Scientist: The target is glutathione peroxidase: MSTDAATFYDLKTKTLDGKDFDFAQLRGKVVLIVNVASKCGFTSQYKGLEEIYQRFKDQNVTILGFPCNQFGGQEPGGAEEIATFCSTTYQVTFPIMQKVEVNGNDESPVFKYLKNNSSKTLGLFSRIKWNFEKFLIDQNGKVVHRYNSTASPDSIIPEIEKLLANGGQN

The starting minibinder is: RFEHLRRGFTPLQRRAADLMTEAAELYFIILDEAARDRVHDEGSAVLDRLSDAEREQFDRYYVPVMLELSREQEERRAAQ

Predicted complex (target, then binder):
């Protein structure tokens, strides 16, 4: 059994409703990956994330939300409760993945990859620190930015636009 | 700092607030990740003992603390 992904596109996870999600389908897209929680004081960020998704979804940008209960137990519910919250409270339309751990011995291979392939000052020793950290991945599967929980979603838009402008010349 | 947001905290909430604020300072200001991880782990264990209501009240304190420390970090970089 392979224990580590060789590239971003080798990663696999499941959607919130249990269907397989193969990252190979993300080739050529700008991807924003966020660990989320429905009972967190930052849940207003769902609105900004949805605005990004709606603005850019037709330009090969997607957002993947990963529910995570590791920070203060703020995502305790199962898939049905999480789906209800996302759809009714914030009318989220971007993909929500299965609930995962993002730190520790049972961490998701997705988040292990993201941490190991982000900023060198943080990549070897930097655990996810709270809900709503964000990872931005370019069209070639390279992690190009990591944002802590306090970064508002709209602060990410300029970098997304920069990636689209560069990738549009290919 | 932000003491008005800690009004009515239980002893467990106050302990969580002290630890998590220290962890945030270690992250944003001091930049000592090993110390931050140790303090955060202790604070997280305290947070796990809070009720949902106590946790929600704690967030009304903790979110502003993180936002202020992040702003201070950005201001220091801009002054360079």
């Amino acid at each position: 059994m392979s224990t580590d992904a060789a590239t971003f596109y080798d990663l696999k996870t499941k959607t919130l409703d249990g269907k397989d999600f193969d990252f190979a389908q993300l080739r050529g897209k700008v991807v924003l990956i966020v660990n989320v929680a429905s009972k967190c004081g930052f849940t207003s960020q769902y609105k900004g994330l949805e605005e990004i998704y709606q603005r850019f979804k037709d330009q090969n940008v997607t957002i993947l939300g990963f529910p995570c209960n590791q920070f203060g137990g703020q995502e305790p519910g199962g898939a049905e409760e999480i789906a209800t919250f996302c759809s009714t409270t914030y009318q989220v339309t971007f993909p929500i993945m299965q609930k995962v751990e993002v730190n520790g011995n049972d961490e998701s291979p997705v988040f292990k990859y993201l941490k190991n392939n982000s900023s060198k000052t943080l990549g070897l020793f930097s655990r996810i620190k709270w809900n709503f950290e964000k990872f931005l991945i370019d069209q070639n599967g390279k992690v190009v930015h990591r944002y802590n929980s306090t970064a508002s979603p709209d602060s990410i838009i300029p970098e997304i636009e920069k990636l689209l402008a560069n990738g549009g010349q290919n | 700092r932000f003491e008005h947001l800690r009004r009515g905290f239980t002893p467990l909430q106050r302990r969580a607030a002290d630890l998590m604020t220290e962890a945030a300072e270690l992250y944003f200001i001091i930049l000592d990740e090993a110390a931050r991880d140790r303090v955060h782990d202790e604070g997280s264990a305290v947070l796990d003992r809070l009720s949902d209501a106590e946790r929600e009240q704690f967030d009304r304190y903790y979110v502003p603390v993180m936002l202020e420390l992040s702003r201070e970090q950005e201001e220091r970089r801009a002054a360079q």

Colleague: All structures and binding effects here are predicted, not measured, and could be mistaken.

Scientist: What happens to binding if we go with glutamate in place of the binder's Tyr27 and threonine in place of its Asp52?

Colleague: Predicted binding gets weaker. Tyr27 rests against the target's Lys129 and Asn148, while Asp52 only grazes target Lys39. The variant has no reliable pose. Losing the aromatic ring may matter, but either edit could be responsible.

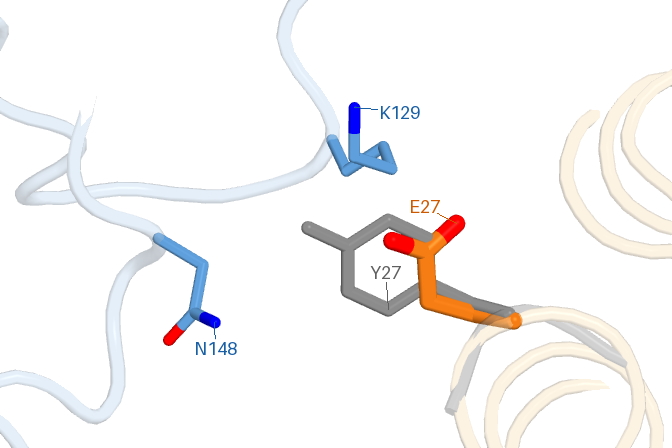
Glutamate in place of Tyr27, overlaid on the earlier pose near target Lys129 and Asn148, with the old side chain gray, the new orange and target residues blue. These views use one predicted model apiece and draw its polar contacts as dashes; the text counts only contacts that most of the models share.

Scientist: How does the variant with leucine in place of Met66 compare with the current lead?

Colleague: It is predicted to bind more weakly. Met66, on the binder's third helix, lies against target Phe42. Leucine's placement is uncertain, but its branched side chain may fit that ring less well than flexible methionine.

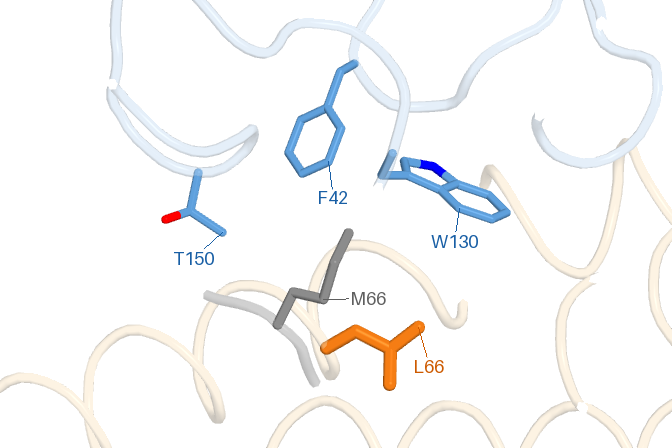
Leucine in place of Met66, overlaid on the earlier pose near target Phe42, Trp130 and Thr150.

Scientist: I only have budget for variants that improve binding. Does histidine in place of Asp41, with methionine in place of Asp48, qualify?

Colleague: It doesn't; predicted binding goes down. On the binder's second helix, Asp41 forms a salt bridge with target Arg127, while Asp48 has no lasting contact. No clear binding mode emerges. Mostly neutral histidine would be a poor partner for arginine, though neither edit is tested alone.

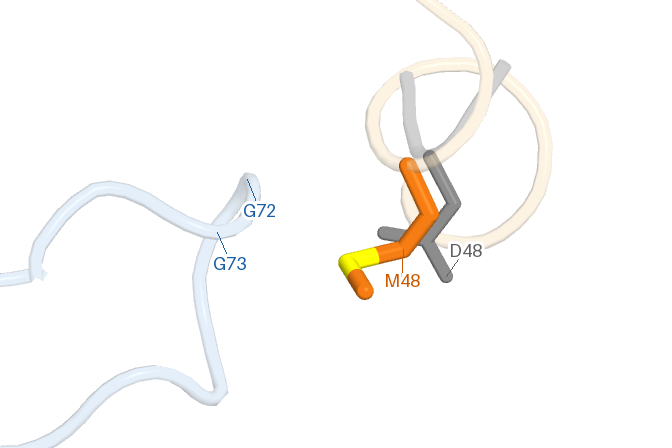
Methionine in place of Asp48, overlaid on the earlier pose near target Gly72 and Gly73.

Scientist: Is the variant with methionine in place of Leu47 a stronger binder than the current lead?

Colleague: No, it is predicted to be weaker. The binder's Leu47 sits against target Trp130. Methionine is also hydrophobic, and without a dependable pose I can only suggest that leucine's compact shape suits the indole better.

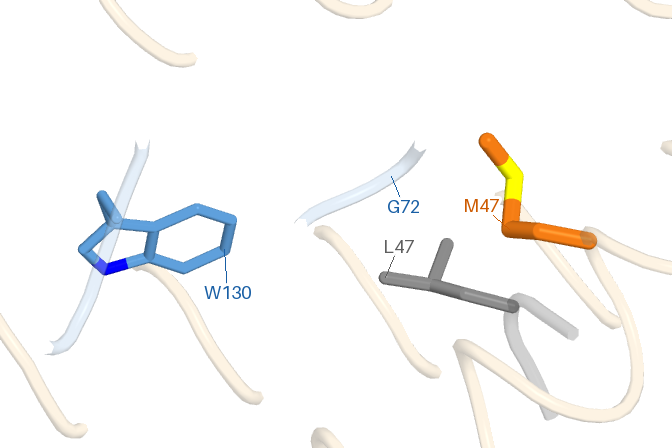
Methionine in place of Leu47, with target Gly72 and Trp130.

Scientist: Would switching to tryptophan in place of Met20 and tyrosine in place of Asp59 improve our hit?

Colleague: No, that is a predicted setback. The binder's Met20 contacts target Trp130, and its Asp59 hydrogen-bonds to the target's Gly41 backbone and Gln74. The variant's position is unresolved. Either large ring could crowd its site, and tyrosine may be unable to reproduce those bonds.

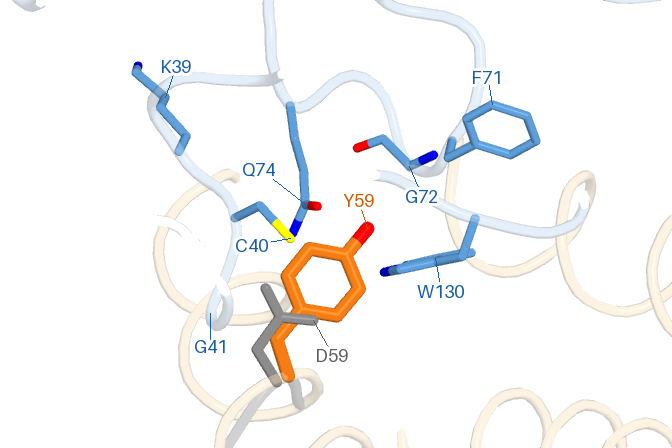
Tyrosine in place of Asp59, overlaid on the earlier pose near target Gly41, Gln74 and Trp130.

Scientist: How would binding shift if the binder took on lysine in place of Arg55?

Colleague: It would likely weaken, by prediction. Arg55, on the third helix, leans on target Gly72. Lysine keeps the positive charge yet yields no trustworthy pose, and the contacts don't explain why.

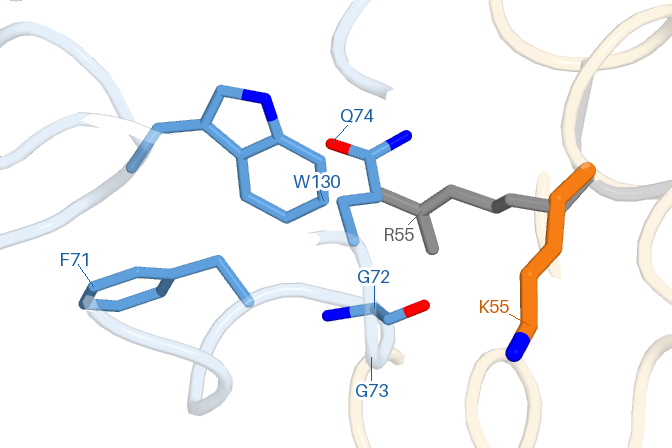
Lysine in place of Arg55, overlaid on the earlier pose near target Gly72, Gln74 and Trp130.

Scientist: What happens with asparagine in place of Val63 and aspartate in place of Ser70?

Colleague: Computed binding gets weaker. The binder's Val63 covers target Gly41 and Phe42, and its Ser70 touches and hydrogen-bonds to target Thr150. The variant can't be placed with confidence. A polar amide beside phenylalanine could be costly, as could a partly buried charge beside threonine.

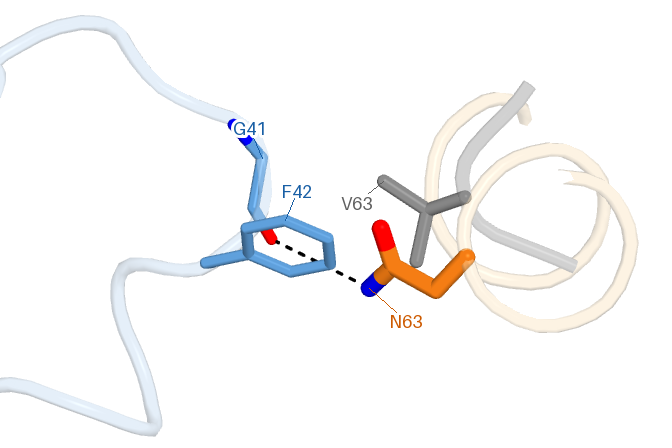
Asparagine in place of Val63, with target Gly41 and Phe42.

Scientist: Describe how the variant with aspartate in place of Arg36 binds, compared with the current lead.

Colleague: It is predicted to bind far more tightly, and becomes the current lead. Arg36, on the second helix, lies against target Lys129 and close to the like charge of target Arg127. Aspartate instead forms a salt bridge with Lys129 and contacts target Phe125. The binder's Asp37 also gains a bridge to Lys129, and its Leu67 now reaches target Phe42. Turning repulsion into attraction at this positive loop probably explains the gain.

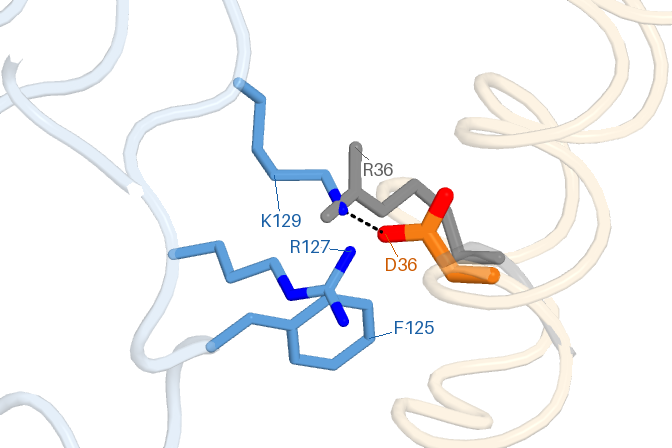
Aspartate in place of Arg36, with target Phe125, Arg127 and Lys129.

Scientist: Does tyrosine in place of Asp37 qualify for my budget?

Colleague: It doesn't; predicted binding drops sharply. The binder's Asp37 nestles against target Arg127 and forms salt bridges with both it and Lys129. The variant finds no convincing pose, plausibly because neutral tyrosine can supply neither bridge.

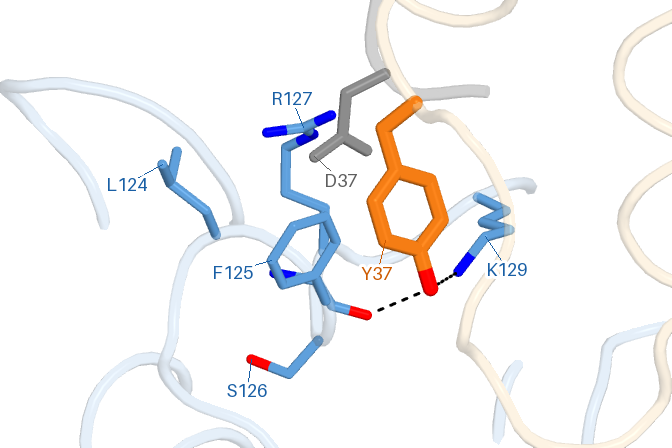
Tyrosine in place of Asp37, with target Phe125, Arg127 and Lys129.

Scientist: Is the binder stronger with valine in place of Phe28 and glutamate in place of His40?

Colleague: No, it is modelled as much weaker. The binder's Phe28 rests on target Asn148, while its His40 lies along target Lys129 and hydrogen-bonds to that residue's backbone. The new arrangement is uncertain. Valine may fall short, or glutamate may be unable to replace histidine's bond, even with a positive charge nearby.

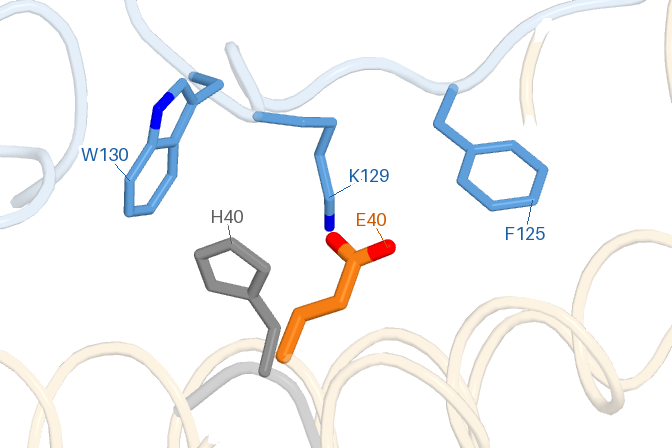
Glutamate in place of His40, overlaid on the earlier pose near target Phe125, Lys129 and Trp130.

Scientist: Would tryptophan in place of Asp37, with tyrosine in place of Val63, improve on the current lead?

Colleague: No, that is a large predicted setback, with no well-defined pose. The binder again gives up the charge that pairs with target Arg127 and Lys129. Tyrosine may also be too bulky for valine's spot on target Gly41 and Phe42, though its share is unknown.

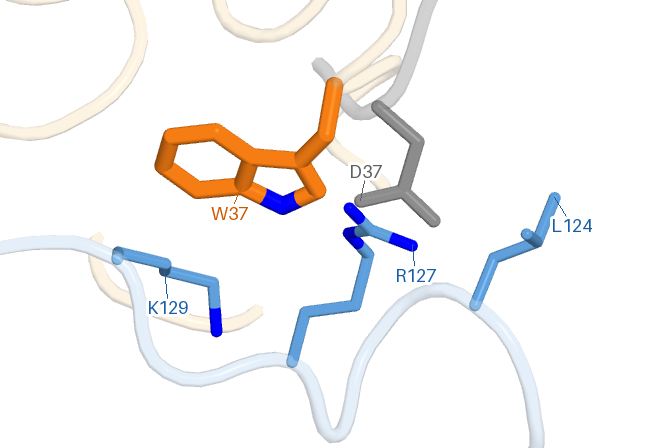
Tryptophan in place of Asp37, with target Leu124, Arg127 and Lys129.

Scientist: How would binding shift with leucine in place of Phe28?

Colleague: It is expected to weaken. Phe28, on the binder's first helix, sits against target Asn148, which leucine only brushes. That suggests the ring's reach and flat face matter, and fits the earlier variant carrying valine here.

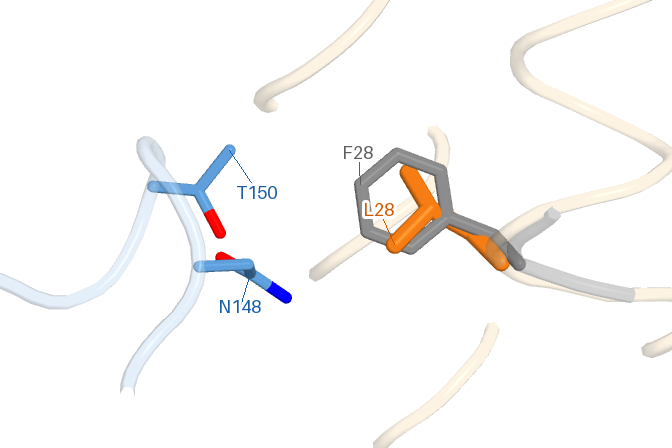
Leucine in place of Phe28, with target Asn148 and Thr150.

Scientist: What if we go with glutamate in place of Asp36 and glutamine in place of Asp37?

Colleague: Predicted binding gets much weaker. The binder's Glu36 keeps the contact with target Phe125 and the bridge to target Lys129. Its Gln37 loses both salt bridges and hardly meets target Arg127. The edits come together, but this pattern and the tyrosine result point toward the lost charge at 37.

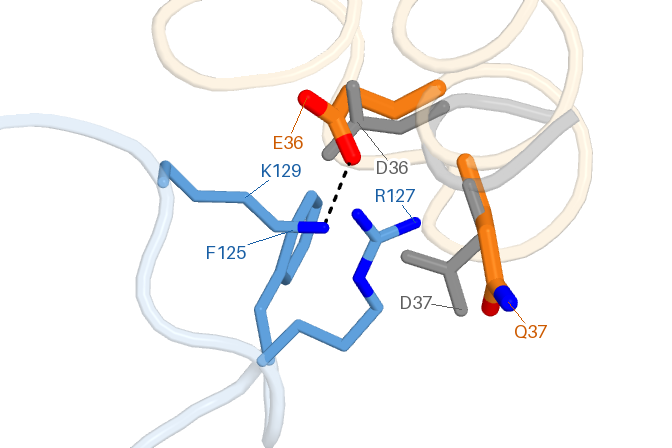
Glutamate in place of Asp36 and glutamine in place of Asp37, with target Phe125, Arg127 and Lys129.

Scientist: How does the variant with glutamate in place of Gln13 and methionine in place of Arg55 compare?

Colleague: It is predicted to bind more tightly, so both edits carry into the current lead. Binder position 13 has no stable target contact before or after. Arg55 by now only skims target Gly72, whereas methionine settles against both Gly72 and Trp130. An uncharged, hydrophobic chain may suit that surface better than arginine or lysine, though an indirect contribution from Glu13 can't be excluded.

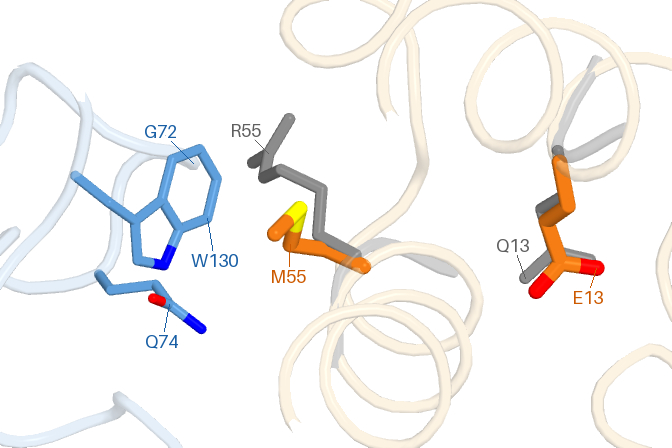
Methionine in place of Arg55 and glutamate in place of Gln13, with target Gly72, Gln74 and Trp130.

Scientist: Does proline in place of Leu31 earn a share of the budget?

Colleague: It doesn't; computed binding goes down. Leu31, in the loop between the binder's first two helices, makes only glancing contact with target Phe125. Proline makes fuller contact, so packing doesn't explain the result. Its rigid backbone might strain the loop.

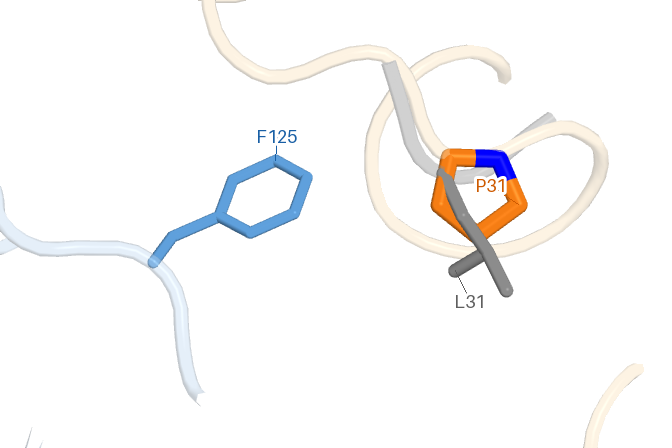
Proline in place of Leu31, with target Phe125.

Scientist: Is the variant with tryptophan in place of Tyr27 and phenylalanine in place of Glu33 a stronger binder?

Colleague: No, it is predicted to be far weaker. The binder's Tyr27 touches target Phe125, Lys129 and Asn148, but tryptophan keeps only Lys129. Its Glu33 contacts Phe125 and hydrogen-bonds to the backbone of target Ser126, whereas phenylalanine lies against Ser126 and target Arg146 without that bond. The binder's Asp36 also loses its Phe125 contact and Lys129 bridge. Together, the bulkier residues seem to unseat this region.

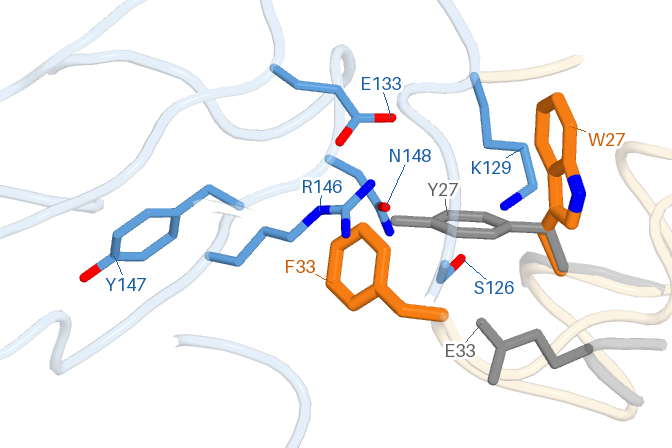
Phenylalanine in place of Glu33 and tryptophan in place of Tyr27, with the old binder overlaid on the new pose near target Ser126, Lys129, Arg146 and Asn148.

Scientist: Which design comes out best overall?

Colleague: The one with glutamate in place of Gln13, aspartate in place of Arg36 and methionine in place of Arg55. It has a confidently modelled interface and is predicted to bind far better than the start: RFEHLRRGFTPLERRAADLMTEAAELYFIILDEAADDRVHDEGSAVLDRLSDAEMEQFDRYYVPVMLELSREQEERRAAQ

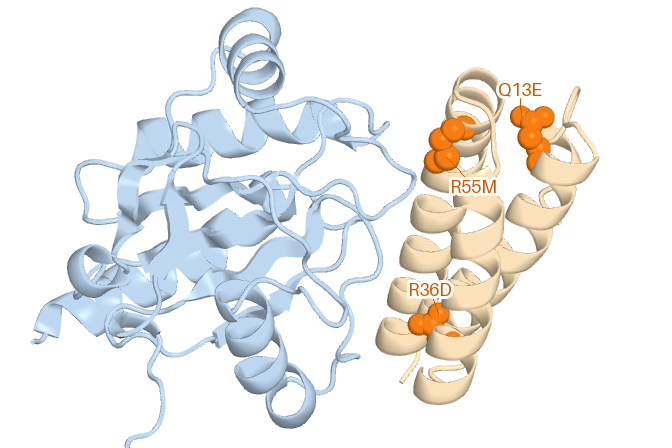
The final complex, with the target pale blue, the binder pale orange and side chains that differ from the start as orange spheres.

Scientist: So what does this target want from a binder?

Colleague: The predictions favor negative charge facing the target's Arg127 and Lys129, supplied by the binder's Asp36, Asp37 and Asp41. They favor hydrophobic cover for target Trp130, from binder Met20, Leu47, Met55, Tyr62 and Met66, and for target Phe42, from binder Val63, Met66 and Leu67. The binder's aromatic Tyr27 and Phe28 cover target Asn148. Hydrogen bonds complete the modelled fit, from binder to target: Glu33 to Ser126, His40 to Lys129, Asp59 to Gly41 and Gln74, and Ser70 to Thr150.

The predictions argue against arginine at binder position 36, neutral residues at 37, smaller side chains at 28 and proline at 31. Larger rings at existing contacts fare poorly, though mostly in paired edits. Shape appears to matter too, since even exchanging leucine and methionine at 47 or 66 weakens predicted binding.